Q: The target is a galectin from the fly Hermetia illucens, and the sequence used may be only one domain of it. The binder is a nanobody. Every structure and every binding effect discussed here is computed, not measured in a laboratory.
Target sequence: MYSIPAHHPSVPFSSHVPGGIHAGSRLVIRGAMHHSADRFTIDFQCGPIWGQDDSAFHISVRPQQGAVVRNTLENKNWGPEERYGGCPIVPGHPYEIEIVAGFHRFNVRINGSHFCEYNHRIPMHRISYILISGDTTLQYVGH
Starting binder sequence: EVQLVESGGGLVQAGGSLRLSCVASGISPNIDSMAWYRQPPGNERDWVATIFGDRTFYADSVKGRFTVSRDNAKNTLYLQMNSLEPEDTATYYCWDGGHIIWGQGTLVTVSS

Computed backbone of the complex, before any changes:
């Protein structure tokens, strides 16, 4: 379990978010996928257990599929996927993902450019953990 | 792309044991973060167990009876199921953080 900001943390990464997520909350992730990487995920979770606890905002970066897939895990059920926008993350190159919570939606920027919005499906105040897993290294996780 | 294939299911008497396998294959398979789910006949999928780095978690209904483990050399996740009960009858799936696309799973039937 890491405190944020974290510098060069290992993957799988988990952090408790003291005070939770509210409008204006910001997360920045910098890292790189190796050339043969398949996918990695970022989860804003309502508890520490990946796959069991609700994931209010699940982001699955899948360069080989040309997609960054967004969804919510609520009461052990996945909602509808949001897949539009392609995949701006290129294996073998550094990336930066910025996620800012608004009153109605998350706003996601990738490599300095707007990527997507994601309407809240679970109240953001329930979010208390950030989990990152899969085929990435991490340089920085913080604000 | 990574493919997950479950196996090891079958018919077993109550009180018996089975070991399920989930083989991860393809380019850069990763089993450091995985979960087991099960779907009883006519019901929704339920969470069973999670491995996340060095940590393991279990549903209360299986705690003490089921053990998740992995063999990184074989890119294989295991679910050791002991003291099986008829209520454990389900199709078992492994899951790597992908969503919506489930494989065929492996059917476990526990008879009384």
């Amino acid at each position: 379990m890491y405190s944020i900001p974290a510098h060069h943390p290992s993957v799988p990464f988990s952090s408790h978010v003291p005070g939770g997520i509210h409008a204006g909350s910001r997360l920045v992730i910098r890292g790189a996928m190796h050339h043969s990487a398949d996918r990695f995920t970022i989860d804003f979770q309502c508890g520490p257990i990946w796959g069991q606890d609700d994931s209010a905002f699940h982001i699955s970066v899948r360069p080989q599929q040309g997609a960054v897939v967004r969804n919510t895990l609520e009461n052990k059920n996945w909602g509808p996927e949001e897949r539009y926008g392609g995949c701006p993350i290129v294996p073998g190159h550094p990336y930066e993902i910025e996620i800012v919570a608004g009153f109605h939606r998350f706003n996601v920027r990738i490599n300095g450019s707007h990527f997507c919005e994601y309407n809240h499906r679970i109240p953001m105040h329930r979010i208390s953990y950030i989990l990152i897993s899969g085929d990435t290294t991490l340089q920085y996780v913080g604000h | 792309e990574v493919q997950l294939v479950e196996s090891g299911g079958g018919l077993v008497q109550a009180g018996g044991s089975l070991r399920l396998s989930c083989v991860a294959s393809g380019i850069s398979p990763n089993i450091d973060s995985m979960a087991w789910y099960r779907q009883p006949p006519g019901n929704e999928r339920d969470w069973v167990a999670t491995i996340f780095g060095d940590r393991t978690f279990y549903a209360d209904s299986v705690k003490g009876r089921f053990t998740v483990s992995r063999d990184n050399a074989k890119n294989t996740l295991y679910l050791q199921m002991n003291s099986l009960e008829p209520e454990d009858t389900a199709t078992y799936y492994c899951w790597d953080g992908g969503h919506i696309i489930w494989g065929q799973g492996t059917l476990v039937t526990v008879s009384s």
The reference is always the best design so far, so it begins as this starting binder. Trial 1 makes two mutations: histidine in place of Ser28 in CDR1, and serine in place of Asp96 in CDR3. Where does the variant stand relative to the reference in predicted binding?

A: Level with the reference, by prediction, so the reference stays as it is. The binder's Ser28 sits loosely among the target's His34, Ser36, Ala37, Asp38 and Asp135, and His28 settles against Ser36. Asp96 lies near the target's Trp50 without holding it firmly, and Ser96 loses even that. The binder's Tyr37 also picks up packing on Gly51. These are small exchanges at the edge of the contact, which may be why the prediction hardly moves.

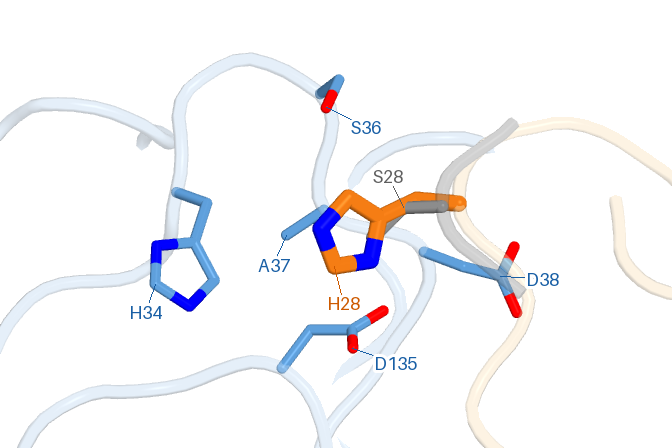
Close-up of histidine in place of Ser28, with the old side chain gray, the new one orange and the target's His34, Ser36, Ala37, Asp38 and Asp135 blue. In every panel, a dashed line is a polar contact in that particular model; the description keeps to bonds found in a majority of the models.

Q: Trial 2 makes three mutations: serine in place of Asn30 and arginine in place of Ile31, both in CDR1, and leucine in place of Gly98 in CDR3. Suppose they are introduced together. What happens to binding?

A: It likely improves, and the triple variant becomes the new reference. Asn30 gives up a hydrogen bond to the target's Asp135, and Ser30 makes no steady contact. Neither Ile31 nor Arg31 holds the target firmly in this model. Leu98 is the visible gain: where Gly98 only sits near Arg39 and Arg62, leucine packs on Arg39, Phe40, Thr41 and Gly134. The whole pose shifts too. The binder's Phe57 gains Pro48 and His99 gains a hydrogen bond to Asp38, while Trp95 loses Trp78 and Ile100 loses Glu81. The added nonpolar surface of leucine probably helps, but the trial doesn't separate it from its two partners.

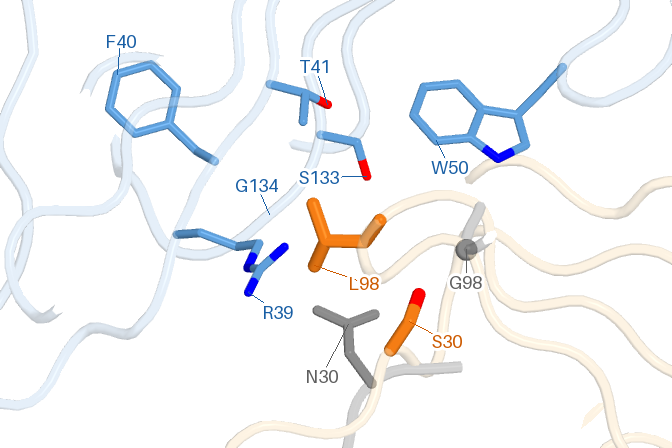
Close-up of leucine in place of Gly98 and serine in place of Asn30, the old binder laid onto the new pose, with the target's Arg39, Phe40, Trp50, Ser133 and Gly134.

Q: Trial 3 is a single mutation in CDR1, asparagine in place of Asp32. True or false: it costs the binder some of its predicted binding.

A: False; predicted binding holds about where it was, and the reference keeps Asp32. The aspartate packs on the target's Pro12, and the asparagine only brushes it. The two side chains are nearly the same size and differ mainly in charge. Proline offers nothing for that charge to pair with, which may be why removing it matters little here.

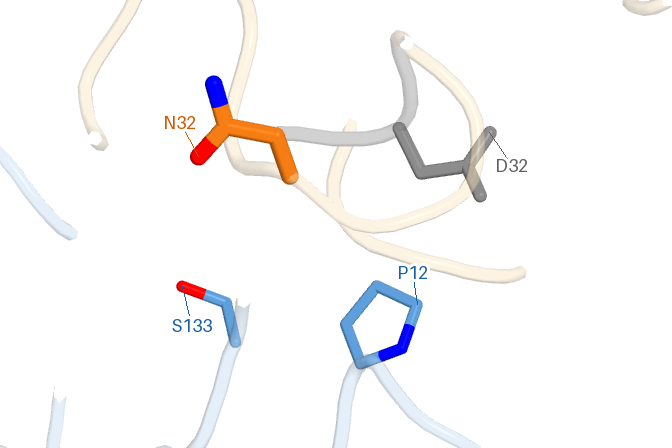
Close-up of asparagine in place of Asp32, with the target's Pro12 and Ser133.

Q: Trial 4 works in CDR3, with tyrosine in place of Leu98 and tyrosine in place of Ile100. True or false: with both, the binder no longer binds the target as well as the reference.

A: True; it is predicted to bind far less well, and neither mutation is kept. In the reference, Leu98 packs on the target's Arg39, Phe40, Thr41 and Gly134, and Ile100 packs on Trp78. With two tyrosines the model gives no placement worth trusting, so their new contacts can't be read. Tyrosine is bulkier than either residue and carries a polar hydroxyl, so a poor fit is plausible, but the trial can't say which position is to blame.

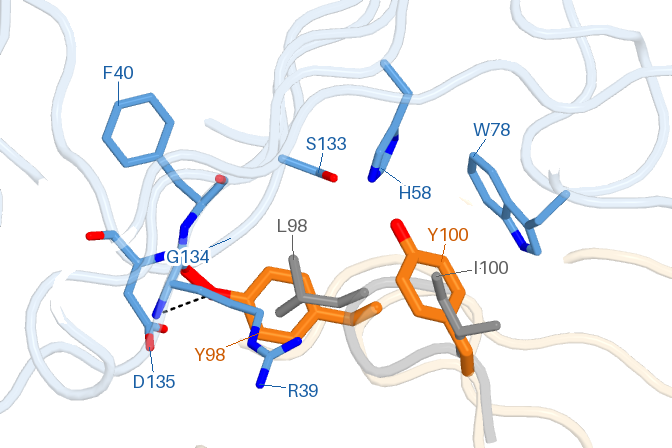
Close-up of tyrosine in place of Leu98 and of Ile100, with the target's Arg39, Phe40, His58, Trp78, Ser133, Gly134 and Asp135.

Q: Trial 5 puts leucine in place of Pro29 in CDR1. Where does this variant stand relative to the reference in predicted binding?

A: Ahead of the reference, so Leu29 is carried forward. The contacts don't explain it. Neither Pro29 nor Leu29 holds the target steadily, and the only recorded change is a loss, Ile100 no longer packing on Trp78. Proline restricts the backbone and leucine doesn't, so an effect on the shape of the loop is possible, though nothing here shows it directly.

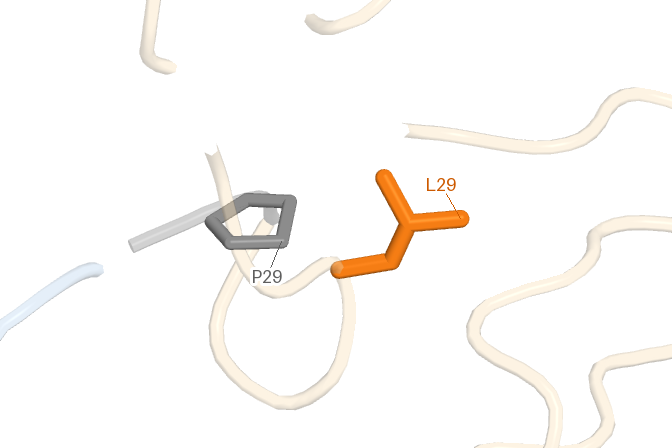
Close-up of leucine in place of Pro29, the old binder laid onto the new pose, with no target residue close enough to be drawn.

Q: Trial 6 brings in three tyrosines: in place of Ser30 and Arg31 in CDR1, and in place of Phe57 in CDR2. Suppose all three are introduced. What happens to binding?

A: Probably little change at all, so the reference is kept. The modelled contacts are the same before and after. Residue 30 stays loosely near the target's Val11 and Pro12. Residue 31 still packs on Val11 and Gly134 and keeps its backbone-to-backbone hydrogen bond with Gly134. Residue 57 still packs on Pro48 and Ile49. Since that backbone bond doesn't depend on the side chain, it can survive the loss of arginine.

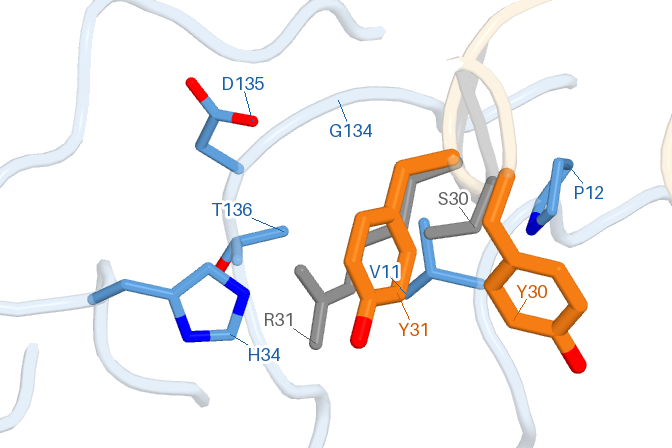
Close-up of tyrosine in place of Ser30 and of Arg31, with the target's Val11, Pro12, His34, Gly134, Asp135 and Thr136.

Q: Trial 7 pairs tyrosine in place of Phe52 in CDR2 with valine in place of Gly97 in CDR3. True or false: this costs the binder some of its predicted binding.

A: True, and the predicted loss is large, so both are dropped. In the reference, Phe52 packs on the target's Pro12, Phe13, Leu131 and Ser133, and the backbone of Gly97 makes a hydrogen bond to Trp50. The variant has no reliable pose in which to look for either. Valine brings bulk where glycine has no side chain, which may disturb that backbone bond, but the pair was tested only together.

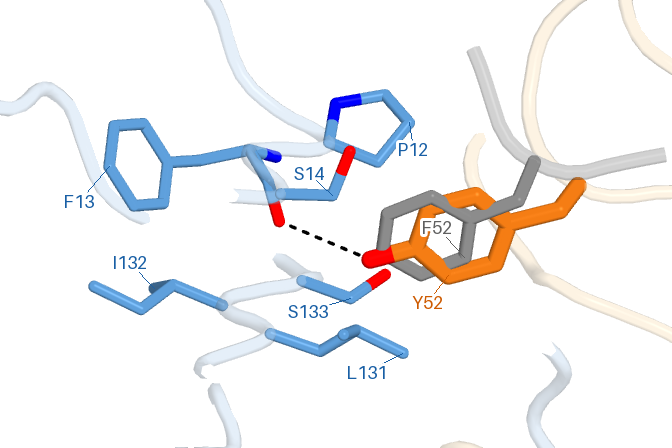
Close-up of tyrosine in place of Phe52, with the target's Pro12, Phe13, Ser14, Leu131, Ile132 and Ser133.

Q: Trial 8 combines lysine in place of Arg31 and tyrosine in place of Ser33, both in CDR1, with phenylalanine in place of Leu98 in CDR3. True or false: with these, the binder no longer binds as well as the reference.

A: True; it is predicted to do far worse, and the reference is unchanged. Arg31 packs on the target's Val11 and Gly134, Ser33 packs on Trp50, and Leu98 covers Arg39, Phe40, Thr41 and Gly134. The model can't place the variant with confidence. Lysine keeps the positive charge at 31, so the two larger aromatic residues look like likelier culprits, though nothing here isolates them.

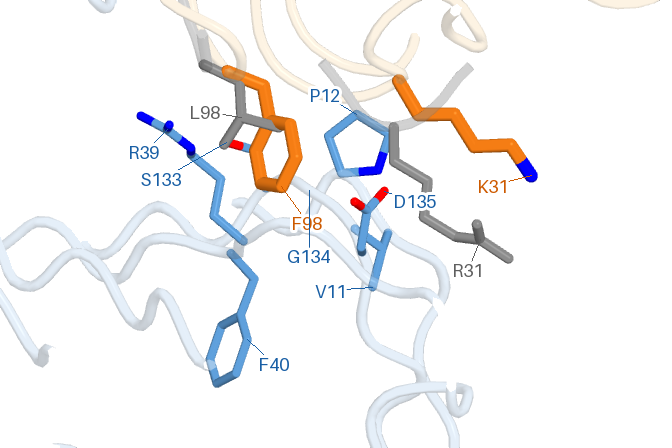
Close-up of lysine in place of Arg31 and phenylalanine in place of Leu98, the variant laid onto the earlier design's pose, with the target's Val11, Pro12, Arg39, Phe40, Ser133, Gly134 and Asp135.

Q: Trial 9 puts isoleucine in place of Ser28 and, once more, asparagine in place of Asp32. Where does this CDR1 pair stand relative to the reference in predicted binding?

A: Ahead of the reference, and both mutations are carried forward. Ile28 touches nothing steadily, and Asn32 lies loosely near the target's Ser133 and Gly134. The clearer change is at their neighbor Arg31, which lets go of Val11 and instead packs on His34 and hydrogen-bonds to it. Asparagine at 32 made little difference alone in trial 3, so the gain may come from Ile28 or from the combination.

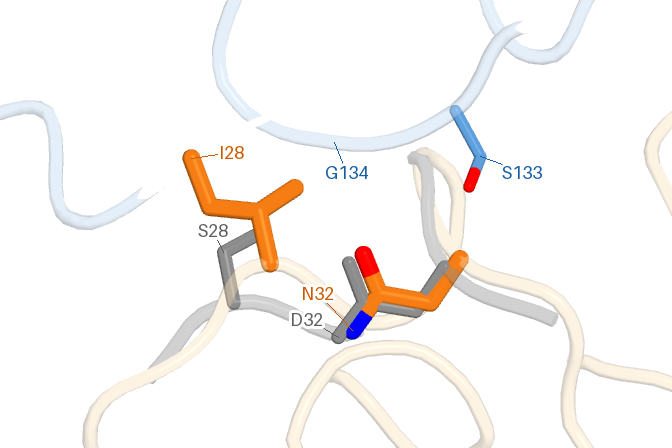
Close-up of isoleucine in place of Ser28 and asparagine in place of Asp32, with the target's Ser133 and Gly134.

Q: Trial 10 makes three mutations: leucine in place of Arg31, tyrosine in place of Phe52 and threonine in place of Leu98. Suppose they are introduced. What happens to binding?

A: It would probably weaken, and by a lot, so none is kept. Arg31 now makes a salt bridge with the target's Asp135 as well as its contacts with His34 and Gly134. Phe52 packs on Pro12, Phe13, Ser14, Leu131 and Ser133, and Leu98 on Arg39, Thr41 and Gly134. The variant's pose is too uncertain to compare. Leucine has no charge to offer Asp135, which is one likely cost among three changes.

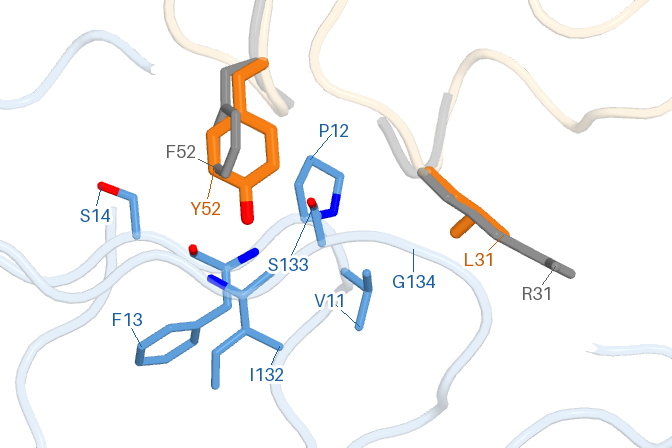
Close-up of leucine in place of Arg31 and tyrosine in place of Phe52, the variant laid onto the earlier design's pose, with the target's Val11, Pro12, Phe13, Ser14, Ile132, Ser133 and Gly134.

Q: Trial 11 sets threonine in place of Arg31, tyrosine in place of Phe57 and phenylalanine in place of Gly97. True or false: this costs the binder some of its predicted binding.

A: True, with a large predicted loss, and the reference stands. At stake are Arg31's salt bridge with Asp135, Phe57's packing on Pro48 and Ile49, and the hydrogen bond from Gly97's backbone to Trp50. No dependable pose shows what replaces them. Tyrosine at 57 was tolerated in trial 6, so suspicion falls more on the lost charge at 31 and the added bulk at 97.

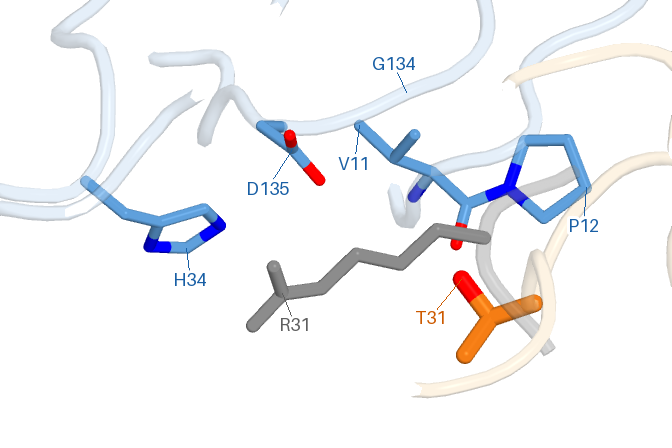
Close-up of threonine in place of Arg31, the variant laid onto the earlier design's pose, with the target's Val11, Pro12, His34, Gly134 and Asp135.

Q: Trial 12 makes two mutations, tryptophan in place of Ser30 and methionine in place of Phe52. True or false: with them, the binder no longer binds as well as the reference.

A: True; it is predicted to bind far less well, and both are set aside. Trp30 stays as loosely placed near Val11 and Pro12 as Ser30 is. Met52 keeps Leu131 and reaches Ile49 and Trp50, but gives up Pro12, Phe13, Ser14 and Ser133. Losing the flat aromatic ring at 52 is the likelier cause, although Trp30 isn't cleared.

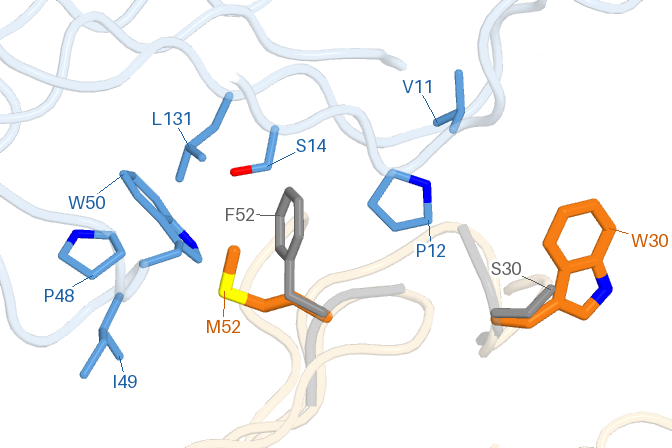
Close-up of tryptophan in place of Ser30 and methionine in place of Phe52, with the target's Val11, Pro12, Ser14, Pro48, Ile49, Trp50 and Leu131.

Q: Trial 13 is a single mutation, aspartate in place of Asn32, restoring the original residue. Where does it stand relative to the reference in predicted binding?

A: Far behind the reference, so Asn32 stays. Asp32 shifts to a loose contact with Pro12, and Arg31 loses its packing and hydrogen bond to His34 and its backbone bond with Gly134. Against that, Ser33 gains a hydrogen bond to Ser133, and Tyr37 and Thr50 gain hydrogen bonds to the backbone of Gly51 and Trp50. The negative charge may draw Arg31 away from the target, but with contacts both gained and lost, the size of the drop isn't fully explained.

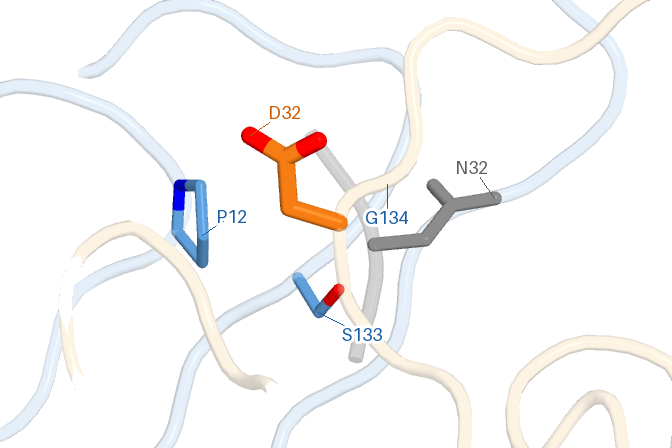
Close-up of aspartate in place of Asn32, with the target's Pro12, Ser133 and Gly134.

Q: Trial 14 puts methionine in place of Gly53 and isoleucine in place of Arg55, both in CDR2, and glutamate in place of Leu98 in CDR3. Suppose all three are introduced. What happens to binding?

A: It would probably weaken greatly, and the reference is kept. Gly53 only grazes the target's Pro12, Arg55 packs on Met1, and Leu98 packs on Arg39, Thr41 and Gly134. The variant can't be placed reliably. Glutamate swaps a nonpolar side chain for a charged one, a plausible cause, but the other two mutations could share in it.

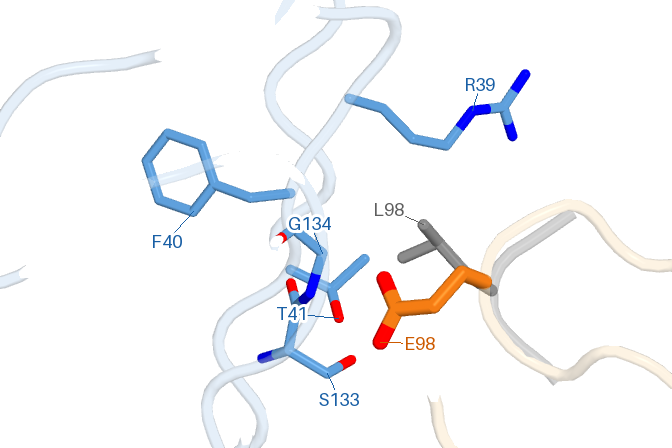
Close-up of glutamate in place of Leu98, the variant laid onto the earlier design's pose, with the target's Arg39, Phe40, Thr41, Ser133 and Gly134.

Q: Trial 15 stays in CDR2, with tyrosine in place of Phe52 and glutamate in place of Asp54. True or false: this costs the binder some of its predicted binding.

A: False; predicted binding stays about level, and the reference is unchanged. Tyr52 still packs on Pro12, Phe13, Leu131 and Ser133, loses Ser14, and its side chain gains hydrogen bonds to the backbone of Phe13 and Ile132. Glu54 loses a loose contact with Met1. Keeping the aromatic ring probably preserves most of the packing. It also suggests that Tyr52 alone isn't what sank trials 7 and 10.

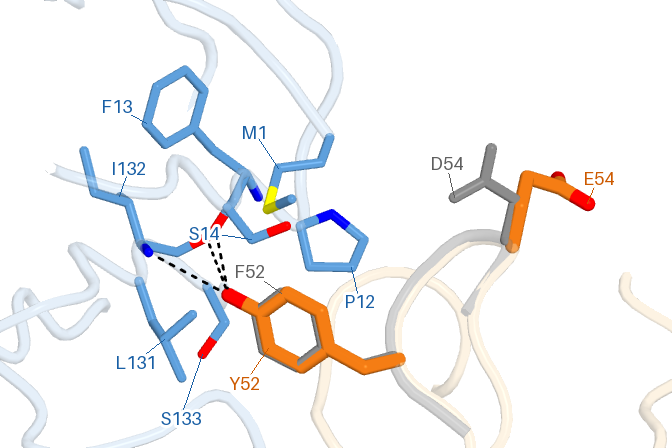
Close-up of tyrosine in place of Phe52 and glutamate in place of Asp54, with the target's Met1, Pro12, Phe13, Ser14, Leu131, Ile132 and Ser133.

Q: Which design is best overall, and what does it carry?

A: The reference left standing after trial 9, predicted to bind far better than the starting binder. It carries Ile28, Leu29, Ser30, Arg31, Asn32 and Leu98.
Final binder sequence: EVQLVESGGGLVQAGGSLRLSCVASGIILSRNSMAWYRQPPGNERDWVATIFGDRTFYADSVKGRFTVSRDNAKNTLYLQMNSLEPEDTATYYCWDGLHIIWGQGTLVTVSS

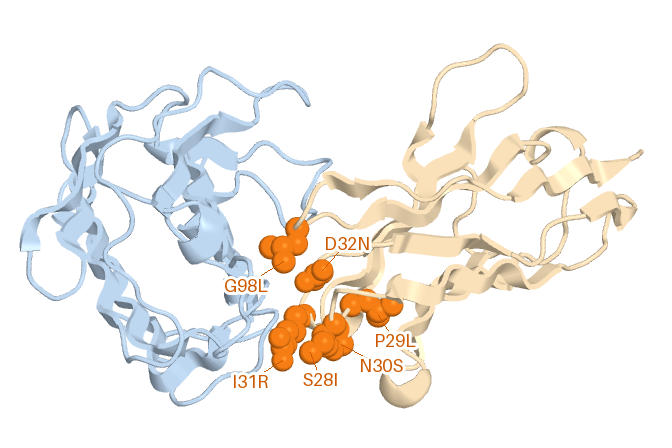
The whole final complex, with the target pale blue, the binder pale orange and the side chains that differ from the start as orange spheres.

Q: What, then, does this target want from a binder?

A: The predictions favor an aromatic residue at 52, lying against Pro12, Phe13, Leu131 and Ser133. Phenylalanine and tyrosine both serve, while methionine came with a large loss. At 98 they favor leucine, packed on Arg39, Thr41 and Gly134; tyrosine, phenylalanine, threonine and glutamate all appeared in variants that fell far behind, though always with other changes. Position 97 seems best left as glycine, whose backbone bonds to Trp50, since valine and phenylalanine both came with large losses, again in company.

In CDR1, arginine at 31 suits His34 and Asp135. Tyrosine was tolerated there before Arg31 reached His34, and later swaps to leucine or threonine accompanied large losses. Asparagine at 32 is the clearest lesson about context: neutral alone in trial 3, yet costly to reverse in trial 13. Leucine at 29 helps without touching the target, and isoleucine at 28 may do the same. At 57, phenylalanine packs on Pro48 and Ile49, and tyrosine looks acceptable.

What to avoid, on these predictions, is bulk at 97, charge or an aromatic ring at 98, loss of the ring at 52, and an acid at 32 once the rest of the loop is in place.